The target is a cupin type-2 domain-containing protein.

Target sequence: MVYCYALCAMNAENTLQLFEDAYGGGEEVIQLPPEDPTEIICVIHPTDEHPEWSRAVAAIEKSVPHVHRITTETYRMIRGVLHLHCDDEVHRLVEGDVYVVHPGQVHWGETKEDDDLAIVDVECRPGWTAEDHILV

Starting binder sequence: RRRRRRRRRRRTRRLREQLLESYAVQIIELIDEIERARSSGGDPEELAERLRRVRQQFGLIAAALQ

The two are predicted to dock like this:
């Protein structure tokens, strides 16, 4: 099943093209890590313009464990399957599912090798800031 | 080399730059916490592991800007 693993892994160029097609190509997009990313984030409503809330769409193969001190994040599944780790729990999210991550909860997400790549809409209240993105 | 007057208006900080700045602050704070733990006879092992992880993420993002 080596070829299956390659098909299930993040394809950054395809993901970037998907975001460009869906959101017009003018949105800020970041690859994490920048080389061979496991998470790609397209900023839809940046905090600079909307301090009370922000919104991004993310493709998540594997994100970095982190916590927010003030922001509540609402994950809304667009497609694929996400295993969202939140403190000591793991939540399997599929299209249409909604999960809320509260301040203080350590969280990270992954797409398992046999699942379709997770694409999620993440709404943050108050708006997401890098200063509130604390690695653990 | 530029010696001309610079216009810095309307410059939007890129998300990568915002993350680097945040991680730099986290690194500084962790170094301070580790020093305090050692001065009080504590064990900074968990803080040191976290520092290594933040430095790793910082390095990955910083390299892409070069």
């Amino acid at each position: 099943m080596v070829y299956c693993y390659a098909l299930c892994a993040m394809n950054a160029e395809n993901t970037l093209q998907l975001f460009e097609d869906a959101y017009g190509g003018g949105e800020e997009v970041i690859q994490l890590p920048p080389e061979d990313p496991t998470e790609i984030i397209c900023v839809i409503h940046p905090t600079d313009e909307h301090p009370e809330w922000s919104r991004a769409v993310a493709a998540i193969e594997k994100s970095v464990p982190h916590v927010h001190r003030i922001t509540t994040e609402t994950y809304r599944m667009i497609r694929g399957v996400l295993h969202l780790h939140c403190d000591d729990e793991v939540h399997r999210l599929v299209e249409g599912d909604v999960y809320v991550v509260h301040p203080g909860q350590v969280h990270w997400g992954e797409t398992k090798e046999d699942d379709d790549l997770a694409i999620v809409d993440v709404e943050c209240r108050p708006g997401w800031t890098a200063e509130d993105h604390i690695l653990v | 080399r530029r010696r001309r007057r610079r216009r810095r208006r309307r410059r939007t900080r890129r998300l990568r730059e915002q993350l680097l700045e945040s991680y730099a602050v986290q690194i500084i704070e962790l170094i301070d916490e580790i020093e305090r733990a050692r001065s009080s006879g504590g064990d900074p092992e968990e803080l040191a592991e976290r520092l290594r992880r933040v430095r790793q993420q910082f390095g990955l993002i910083a390299a892409a800007l070069q």

All structures and effects described here are computed predictions, not measurements, and real binding may differ.

Problem: What happens when the starting binder, our first parent sequence, receives the substitutions Arg16 to Glu, Ser22 to Asn and Gln26 to Phe?

Solution: Affinity is expected to fall sharply, so the parent stays. The candidate cannot be placed reliably, but Phe lacks the amide with which Gln26 can hydrogen bond to the backbone of target His133 and Leu135.

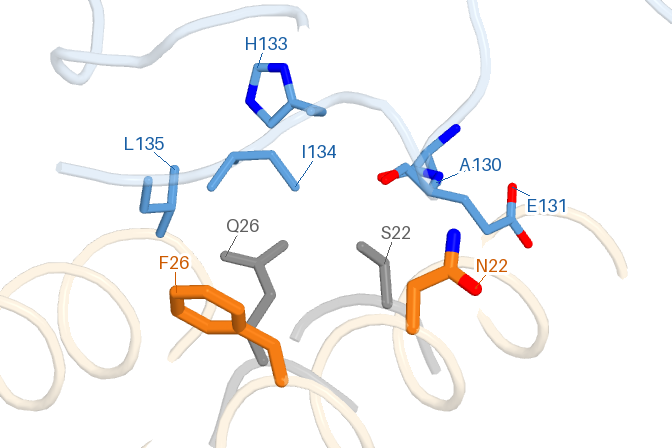
Gln26 to Phe and Ser22 to Asn are overlaid on the parent pose, with old side chains gray, new ones orange and target residues, including Ala130 and His133, blue. Throughout, dashed lines are the polar contacts of just the one model drawn; the text follows the consensus of the predictions, so the two can differ.

Problem: How do Tyr23 to Phe, Arg53 to Gln and Val54 to Leu fare?

Solution: They are expected to reduce affinity greatly. Binder Tyr23 and Val54 originally meet target Leu135 from different helices. That fit may be sensitive to reshaping, though no dependable pose shows it.

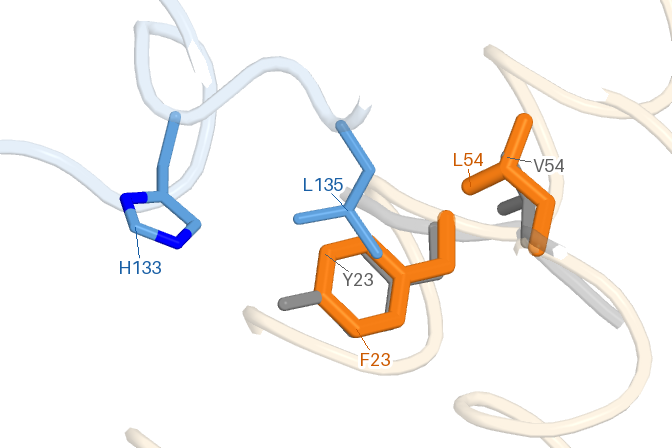
Tyr23 to Phe and Val54 to Leu appear beside target His133 and Leu135.

Problem: What follows from Arg11 to Lys, Leu15 to Phe and Arg16 to Phe, all in the first helix?

Solution: This candidate is expected to enhance affinity and becomes the parent sequence. Lys11 now touches target Glu28, while Phe15 leaves that residue but keeps target Ile30 and Trp128. Phe16 reaches target Pro34 as well as Ile30. Aromatic rings plausibly suit this nonpolar patch, although no substitution is tested alone.

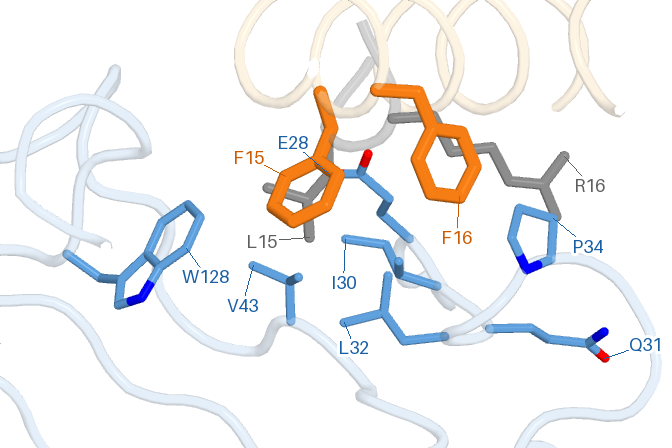
Leu15 to Phe and Arg16 to Phe are shown with target Ile30, Pro34 and Trp128.

Problem: What do Phe15 to Leu, Phe16 to Tyr and Ile61 to Ala do?

Solution: Reduced affinity is expected. Tyr16 adds a hydrogen bond to the backbone of target Gln31, but Leu15 loses target Trp128 and Ala61 loses target Pro34. The lost packing may outweigh the new bond.

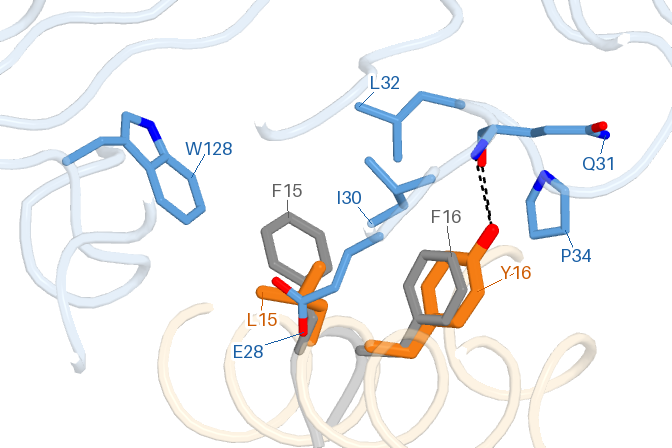
Phe16 to Tyr and Phe15 to Leu appear with target Ile30, Gln31 and Trp128.

Problem: How does the parent respond to Ser22 to Asn, Gln26 to Phe and Leu60 to Tyr?

Solution: A large loss of affinity is predicted, with no trustworthy pose. Binder Ser22 and Gln26 both hydrogen bond to the target backbone, so replacing them is again a likely cost.

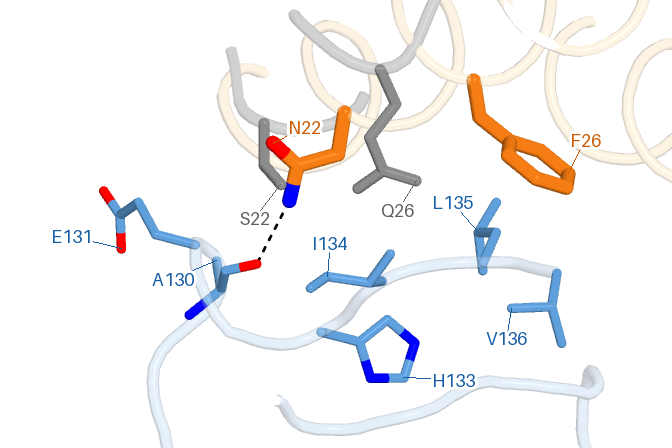
Ser22 to Asn and Gln26 to Phe are drawn near target Ala130, His133 and Leu135.

Problem: What about Thr12 to Gln, Gln57 to Trp and Leu60 to Tyr?

Solution: Expected affinity is about the same, and the parent is kept. Trp57, in the second helix, adds target Leu32 and Pro33 to its contacts, while the other two positions keep their partners. The contacts do not explain why the extra packing brings no gain.

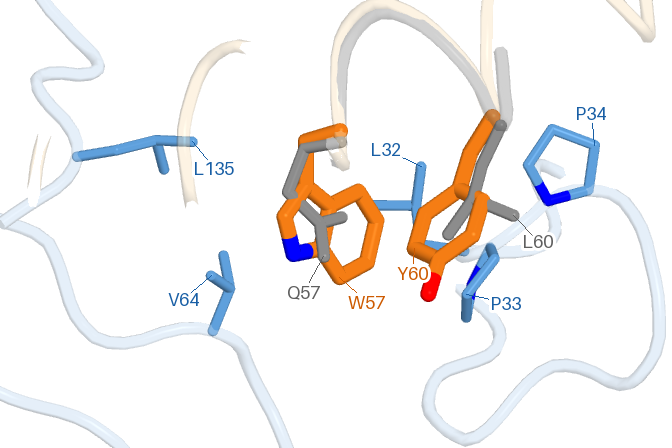
Gln57 to Trp and Leu60 to Tyr appear among target Leu32, Pro33, Val64 and Leu135.

Problem: Where do Lys11 to Gly, Gln57 to Ile and Leu60 to Tyr lead?

Solution: They are expected to reduce affinity severely. Ile57 loses target Val64, and Tyr60 moves from target Pro33 to Val64 and Leu135. Binder Arg50 and Arg53 both release target Val136, suggesting that the second helix sits less well.

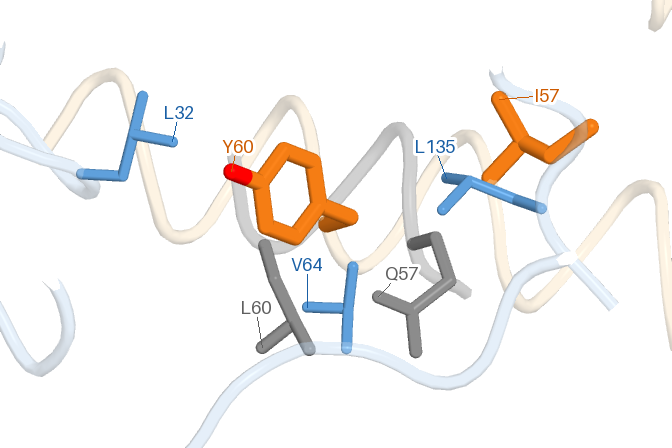
Leu60 to Tyr and Gln57 to Ile appear near target Val64 and Leu135, with the parent overlaid on the new pose.

Problem: What is the effect of Arg8 to Glu, Lys11 to His and Arg53 to Ile?

Solution: Little change in affinity is predicted, so none is retained. His11 still rests against target Glu28. Ile53 gives up the hydrogen bond to the backbone of target Val136, which suggests that this bond is dispensable.

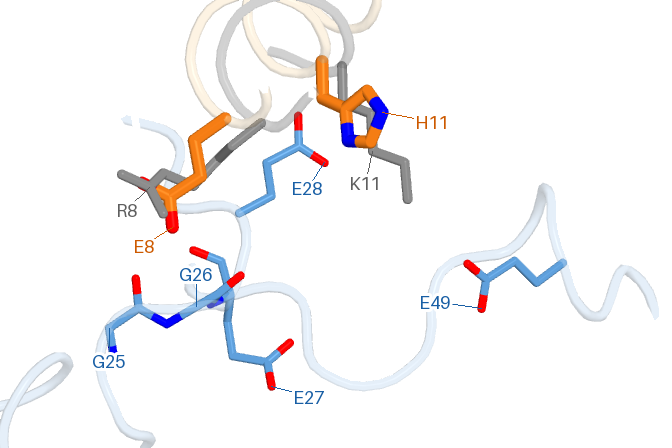
Lys11 to His and Arg8 to Glu are shown with target Glu27 and Glu28.

Problem: How do Arg4 to Lys, Arg8 to Pro and Ser22 to Asp turn out?

Solution: Predicted affinity drops steeply, and the placement is uncertain. Of the replaced residues, only Ser22 has a steady contact, bonding to the backbone of target Ala130. Charged Asp cannot donate a hydrogen bond as serine does, which may be the cause.

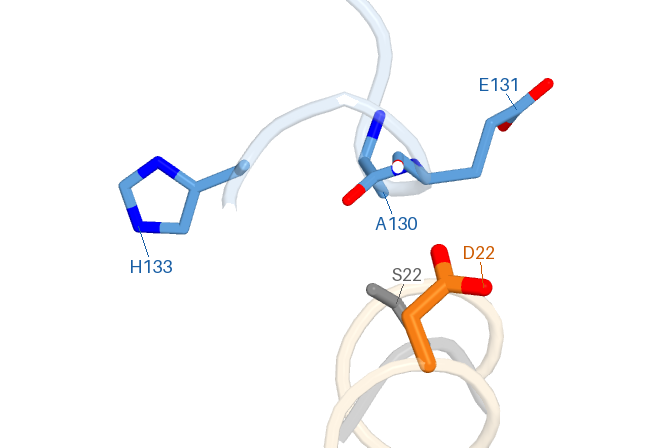
Ser22 to Asp appears beside target Ala130, Glu131 and His133.

Problem: What comes of Arg8 to Lys, Lys11 to Tyr and Phe16 to Leu?

Solution: Affinity is expected to hold roughly steady, and the parent stands. Tyr11 leaves target Glu28, and Leu16 keeps target Pro34 but loses Ile30. In the shifted pose, binder Arg14 forms salt bridges with target Glu28 and Asp48, perhaps compensating.

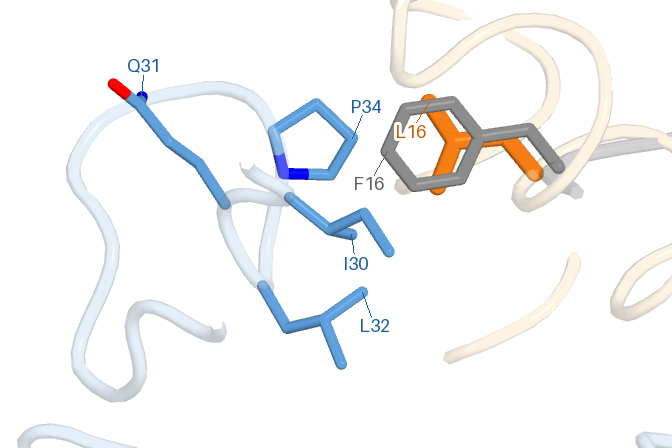
Phe16 to Leu is drawn with target Ile30 and Pro34.

Problem: What happens with Lys11 to Leu, Phe16 to Met and Gln26 to Arg?

Solution: This set is expected to reduce affinity markedly. Met16 trades target Ile30 for Leu32, and Leu11 only grazes target Glu28. Arg26 keeps the backbone bond to target Leu135 but loses the one to His133, so glutamine's amide may fit this loop better.

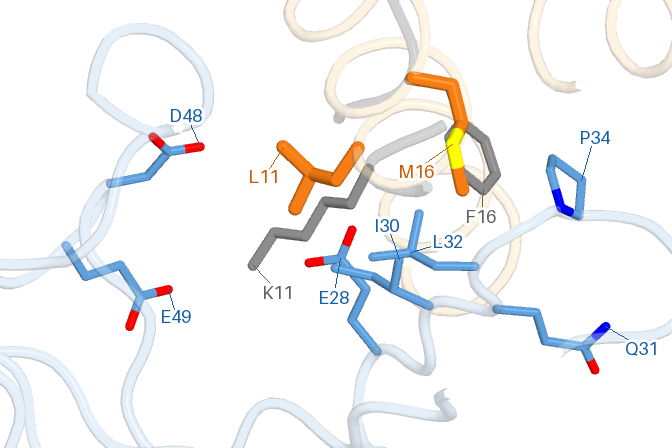
Phe16 to Met and Lys11 to Leu appear with target Glu28, Leu32 and Pro34.

Problem: How does a candidate with Arg4 to His, Arg50 to Phe and Val54 to Trp compare?

Solution: Much weaker binding is predicted, without a credible pose. In the parent, Arg50 lies against target Val136 and Val54 against target Leu135. Bulky rings may crowd this end of the target chain.

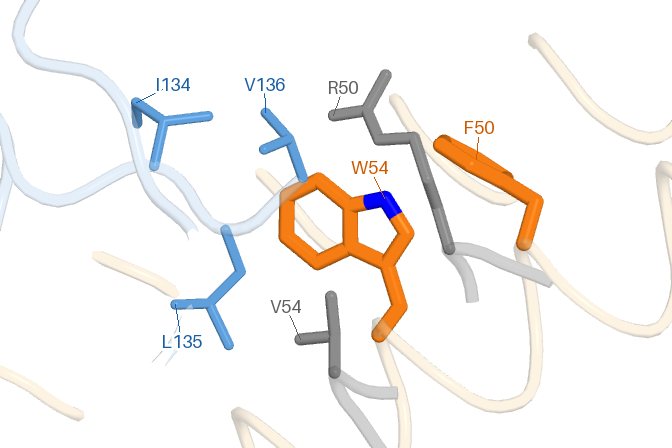
Arg50 to Phe and Val54 to Trp are overlaid on the parent pose near target Leu135 and Val136.

Problem: What do Arg4 to Leu, Leu19 to Glu and Arg50 to Ala bring?

Solution: They are expected to reduce affinity drastically. The new contacts are unknown, but Glu19 puts a charge where leucine meets target Ala130, and Ala50 is probably too short to reach target Val136.

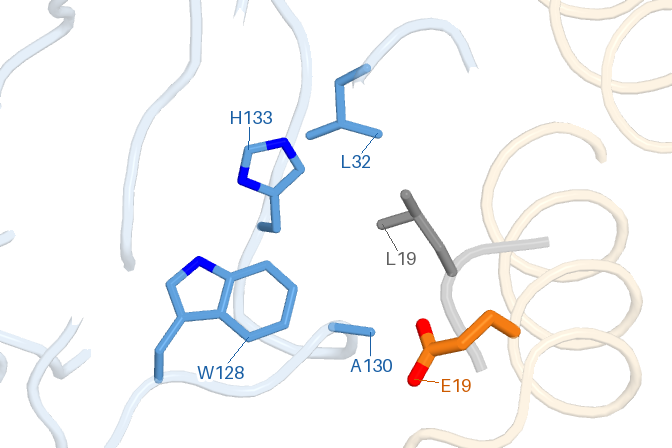
Leu19 to Glu is overlaid on the parent pose near target Trp128 and Ala130.

Problem: And Leu19 to Phe, Glu29 to Leu and Arg53 to His?

Solution: Expected affinity is far lower, with no clear docking arrangement. Binder Glu29 only brushes target Arg69, and Arg53 has proved replaceable, so suspicion falls on the larger Phe19 beside target Ala130.

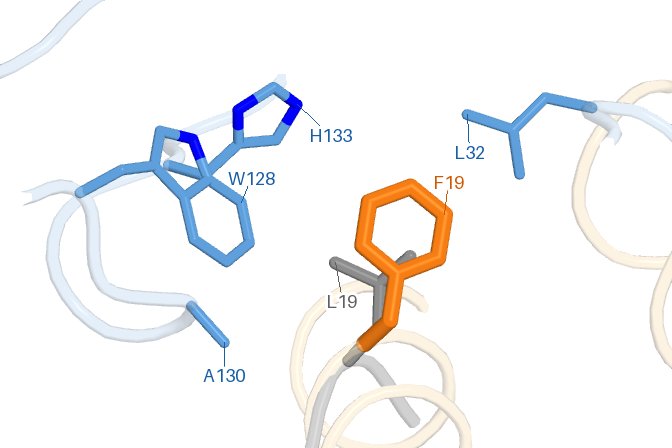
Leu19 to Phe appears with target Trp128, Ala130 and His133.

Problem: What results from Arg8 to Leu, Arg50 to Glu and Arg53 to Gln?

Solution: No appreciable change in affinity is expected, and the parent remains. The pose shifts, and Gln53 touches target Val64 instead of bonding to Val136. Glu50 still meets target Val136, suggesting that reach matters more than charge there.

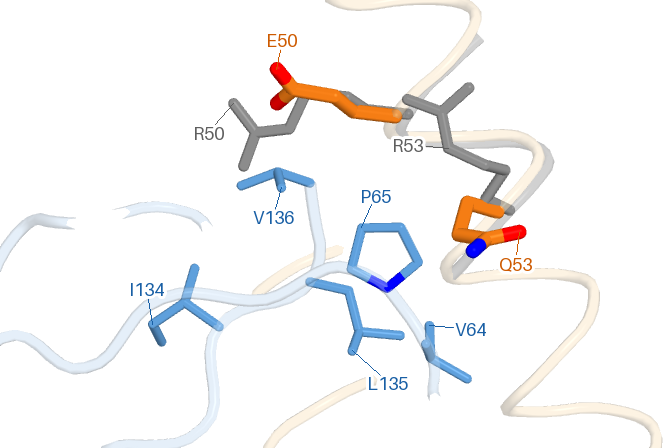
Arg50 to Glu and Arg53 to Gln are shown with target Val64 and Val136.

Problem: How do Ser22 to Asn, Tyr23 to Trp and Glu29 to Leu perform?

Solution: A steep reduction in affinity is expected, and the pose is unresolved. Asn22 may disturb the bond to target Ala130, while Trp23 may overfill the space against target His133 and Leu135.

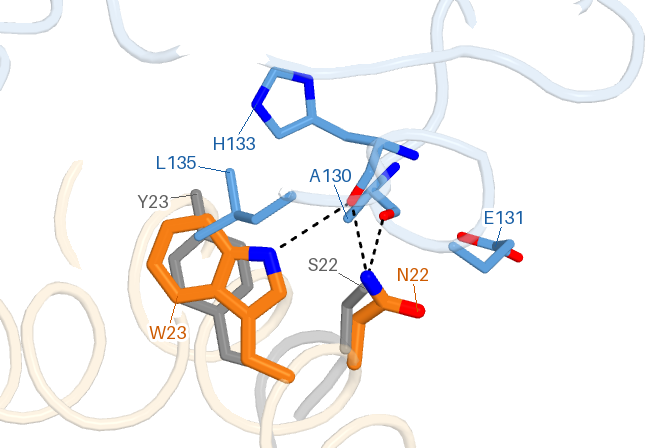
Ser22 to Asn and Tyr23 to Trp appear beside target Ala130, His133 and Leu135.

Problem: What follows from Leu19 to Tyr, Arg53 to Ala and Gln57 to Met?

Solution: Predicted affinity falls heavily. Without a reliable pose the cause is uncertain, but a ring at binder position 19 may again fit poorly beside target Ala130.

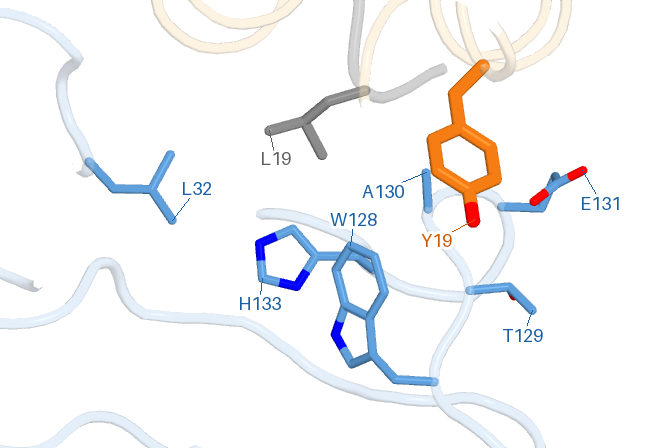
Leu19 to Tyr is overlaid on the parent pose near target Trp128, Ala130 and His133.

Problem: What is the effect of Arg8 to Tyr, Gln57 to Trp and Ala63 to Tyr?

Solution: Together they are expected to enhance affinity, and all enter the parent sequence. The pose shifts, with Trp57 covering target Leu32 and Pro33 as well as Val64 and Leu135, a nonpolar surface suited to its broad ring. Tyr8 and Tyr63 lightly touch target Pro34 and Glu35, respectively. Trp57 makes the same contacts in an earlier candidate without a gain, so it cannot take sole credit.

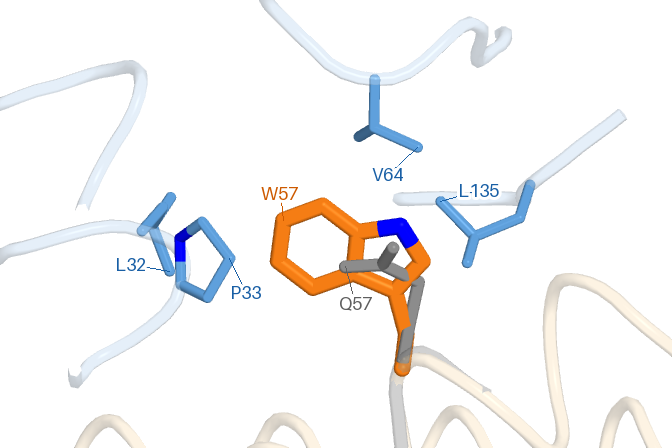
Gln57 to Trp appears among target Leu32, Pro33, Val64 and Leu135.

Problem: How do Arg50 to His, Trp57 to Phe and Ala64 to Leu fare?

Solution: They are expected to reduce affinity greatly, and no convincing pose emerges. Phe57 offers less surface than Trp, His50 may fit target Val136 poorly, and Leu64 may crowd target Pro34.

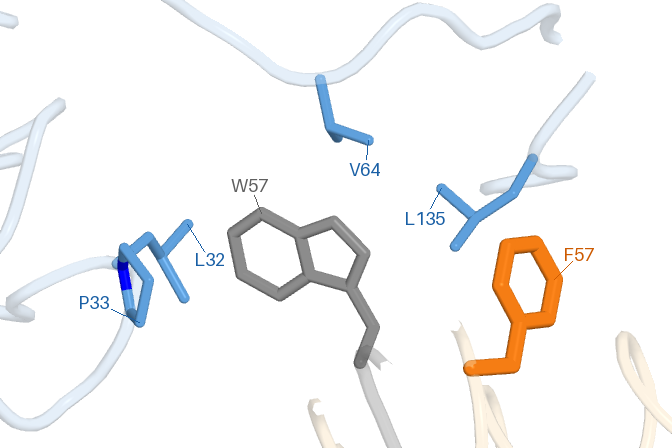
Trp57 to Phe is overlaid on the parent pose near target Leu32, Pro33, Val64 and Leu135.

The best design carries Arg8 to Tyr, Arg11 to Lys, Leu15 to Phe, Arg16 to Phe, Gln57 to Trp and Ala63 to Tyr. Its interface is confidently modelled, and its expected affinity is far above that of the starting binder.

Final sequence: RRRRRRRYRRKTRRFFEQLLESYAVQIIELIDEIERARSSGGDPEELAERLRRVRQWFGLIAYALQ

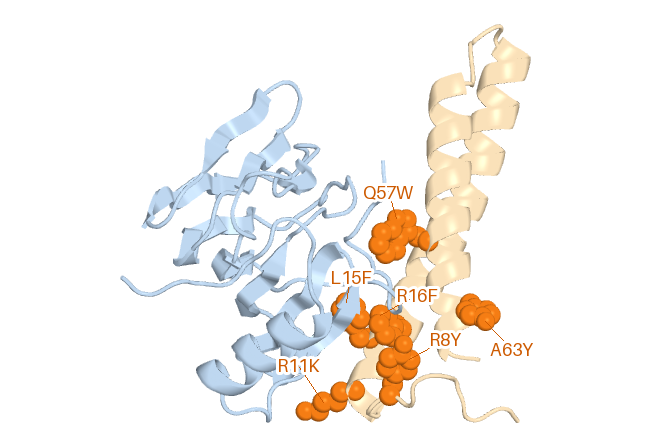
The final complex shows the target in pale blue and the binder in pale orange, with substituted side chains as orange spheres.

Against this target, the predictions favor nonpolar packing around a few well-placed hydrogen bonds. On the binder's first helix, they favor aromatic Phe15 and Phe16 over target Ile30, Trp128 and Pro34, Leu19 against target Trp128 and Ala130, and Tyr23 against target His133 and Leu135. The small hydroxyl side chain of Ser22 and the amide of Gln26 bond to the target backbone. On the second helix, they favor compact Val54 on target Leu135, broad Trp57 across the neighboring nonpolar patch, and Leu60, Ile61 and Ala64 along target Pro33 and Pro34.

Binder positions 8, 11 and 53 tolerate some variety, and position 50 accepts a long side chain of either charge. The predictions argue against replacing binder Leu19, Ser22, Tyr23 or Gln26, or enlarging Val54. Every candidate that does so is expected to bind far more weakly, although each carries other substitutions too.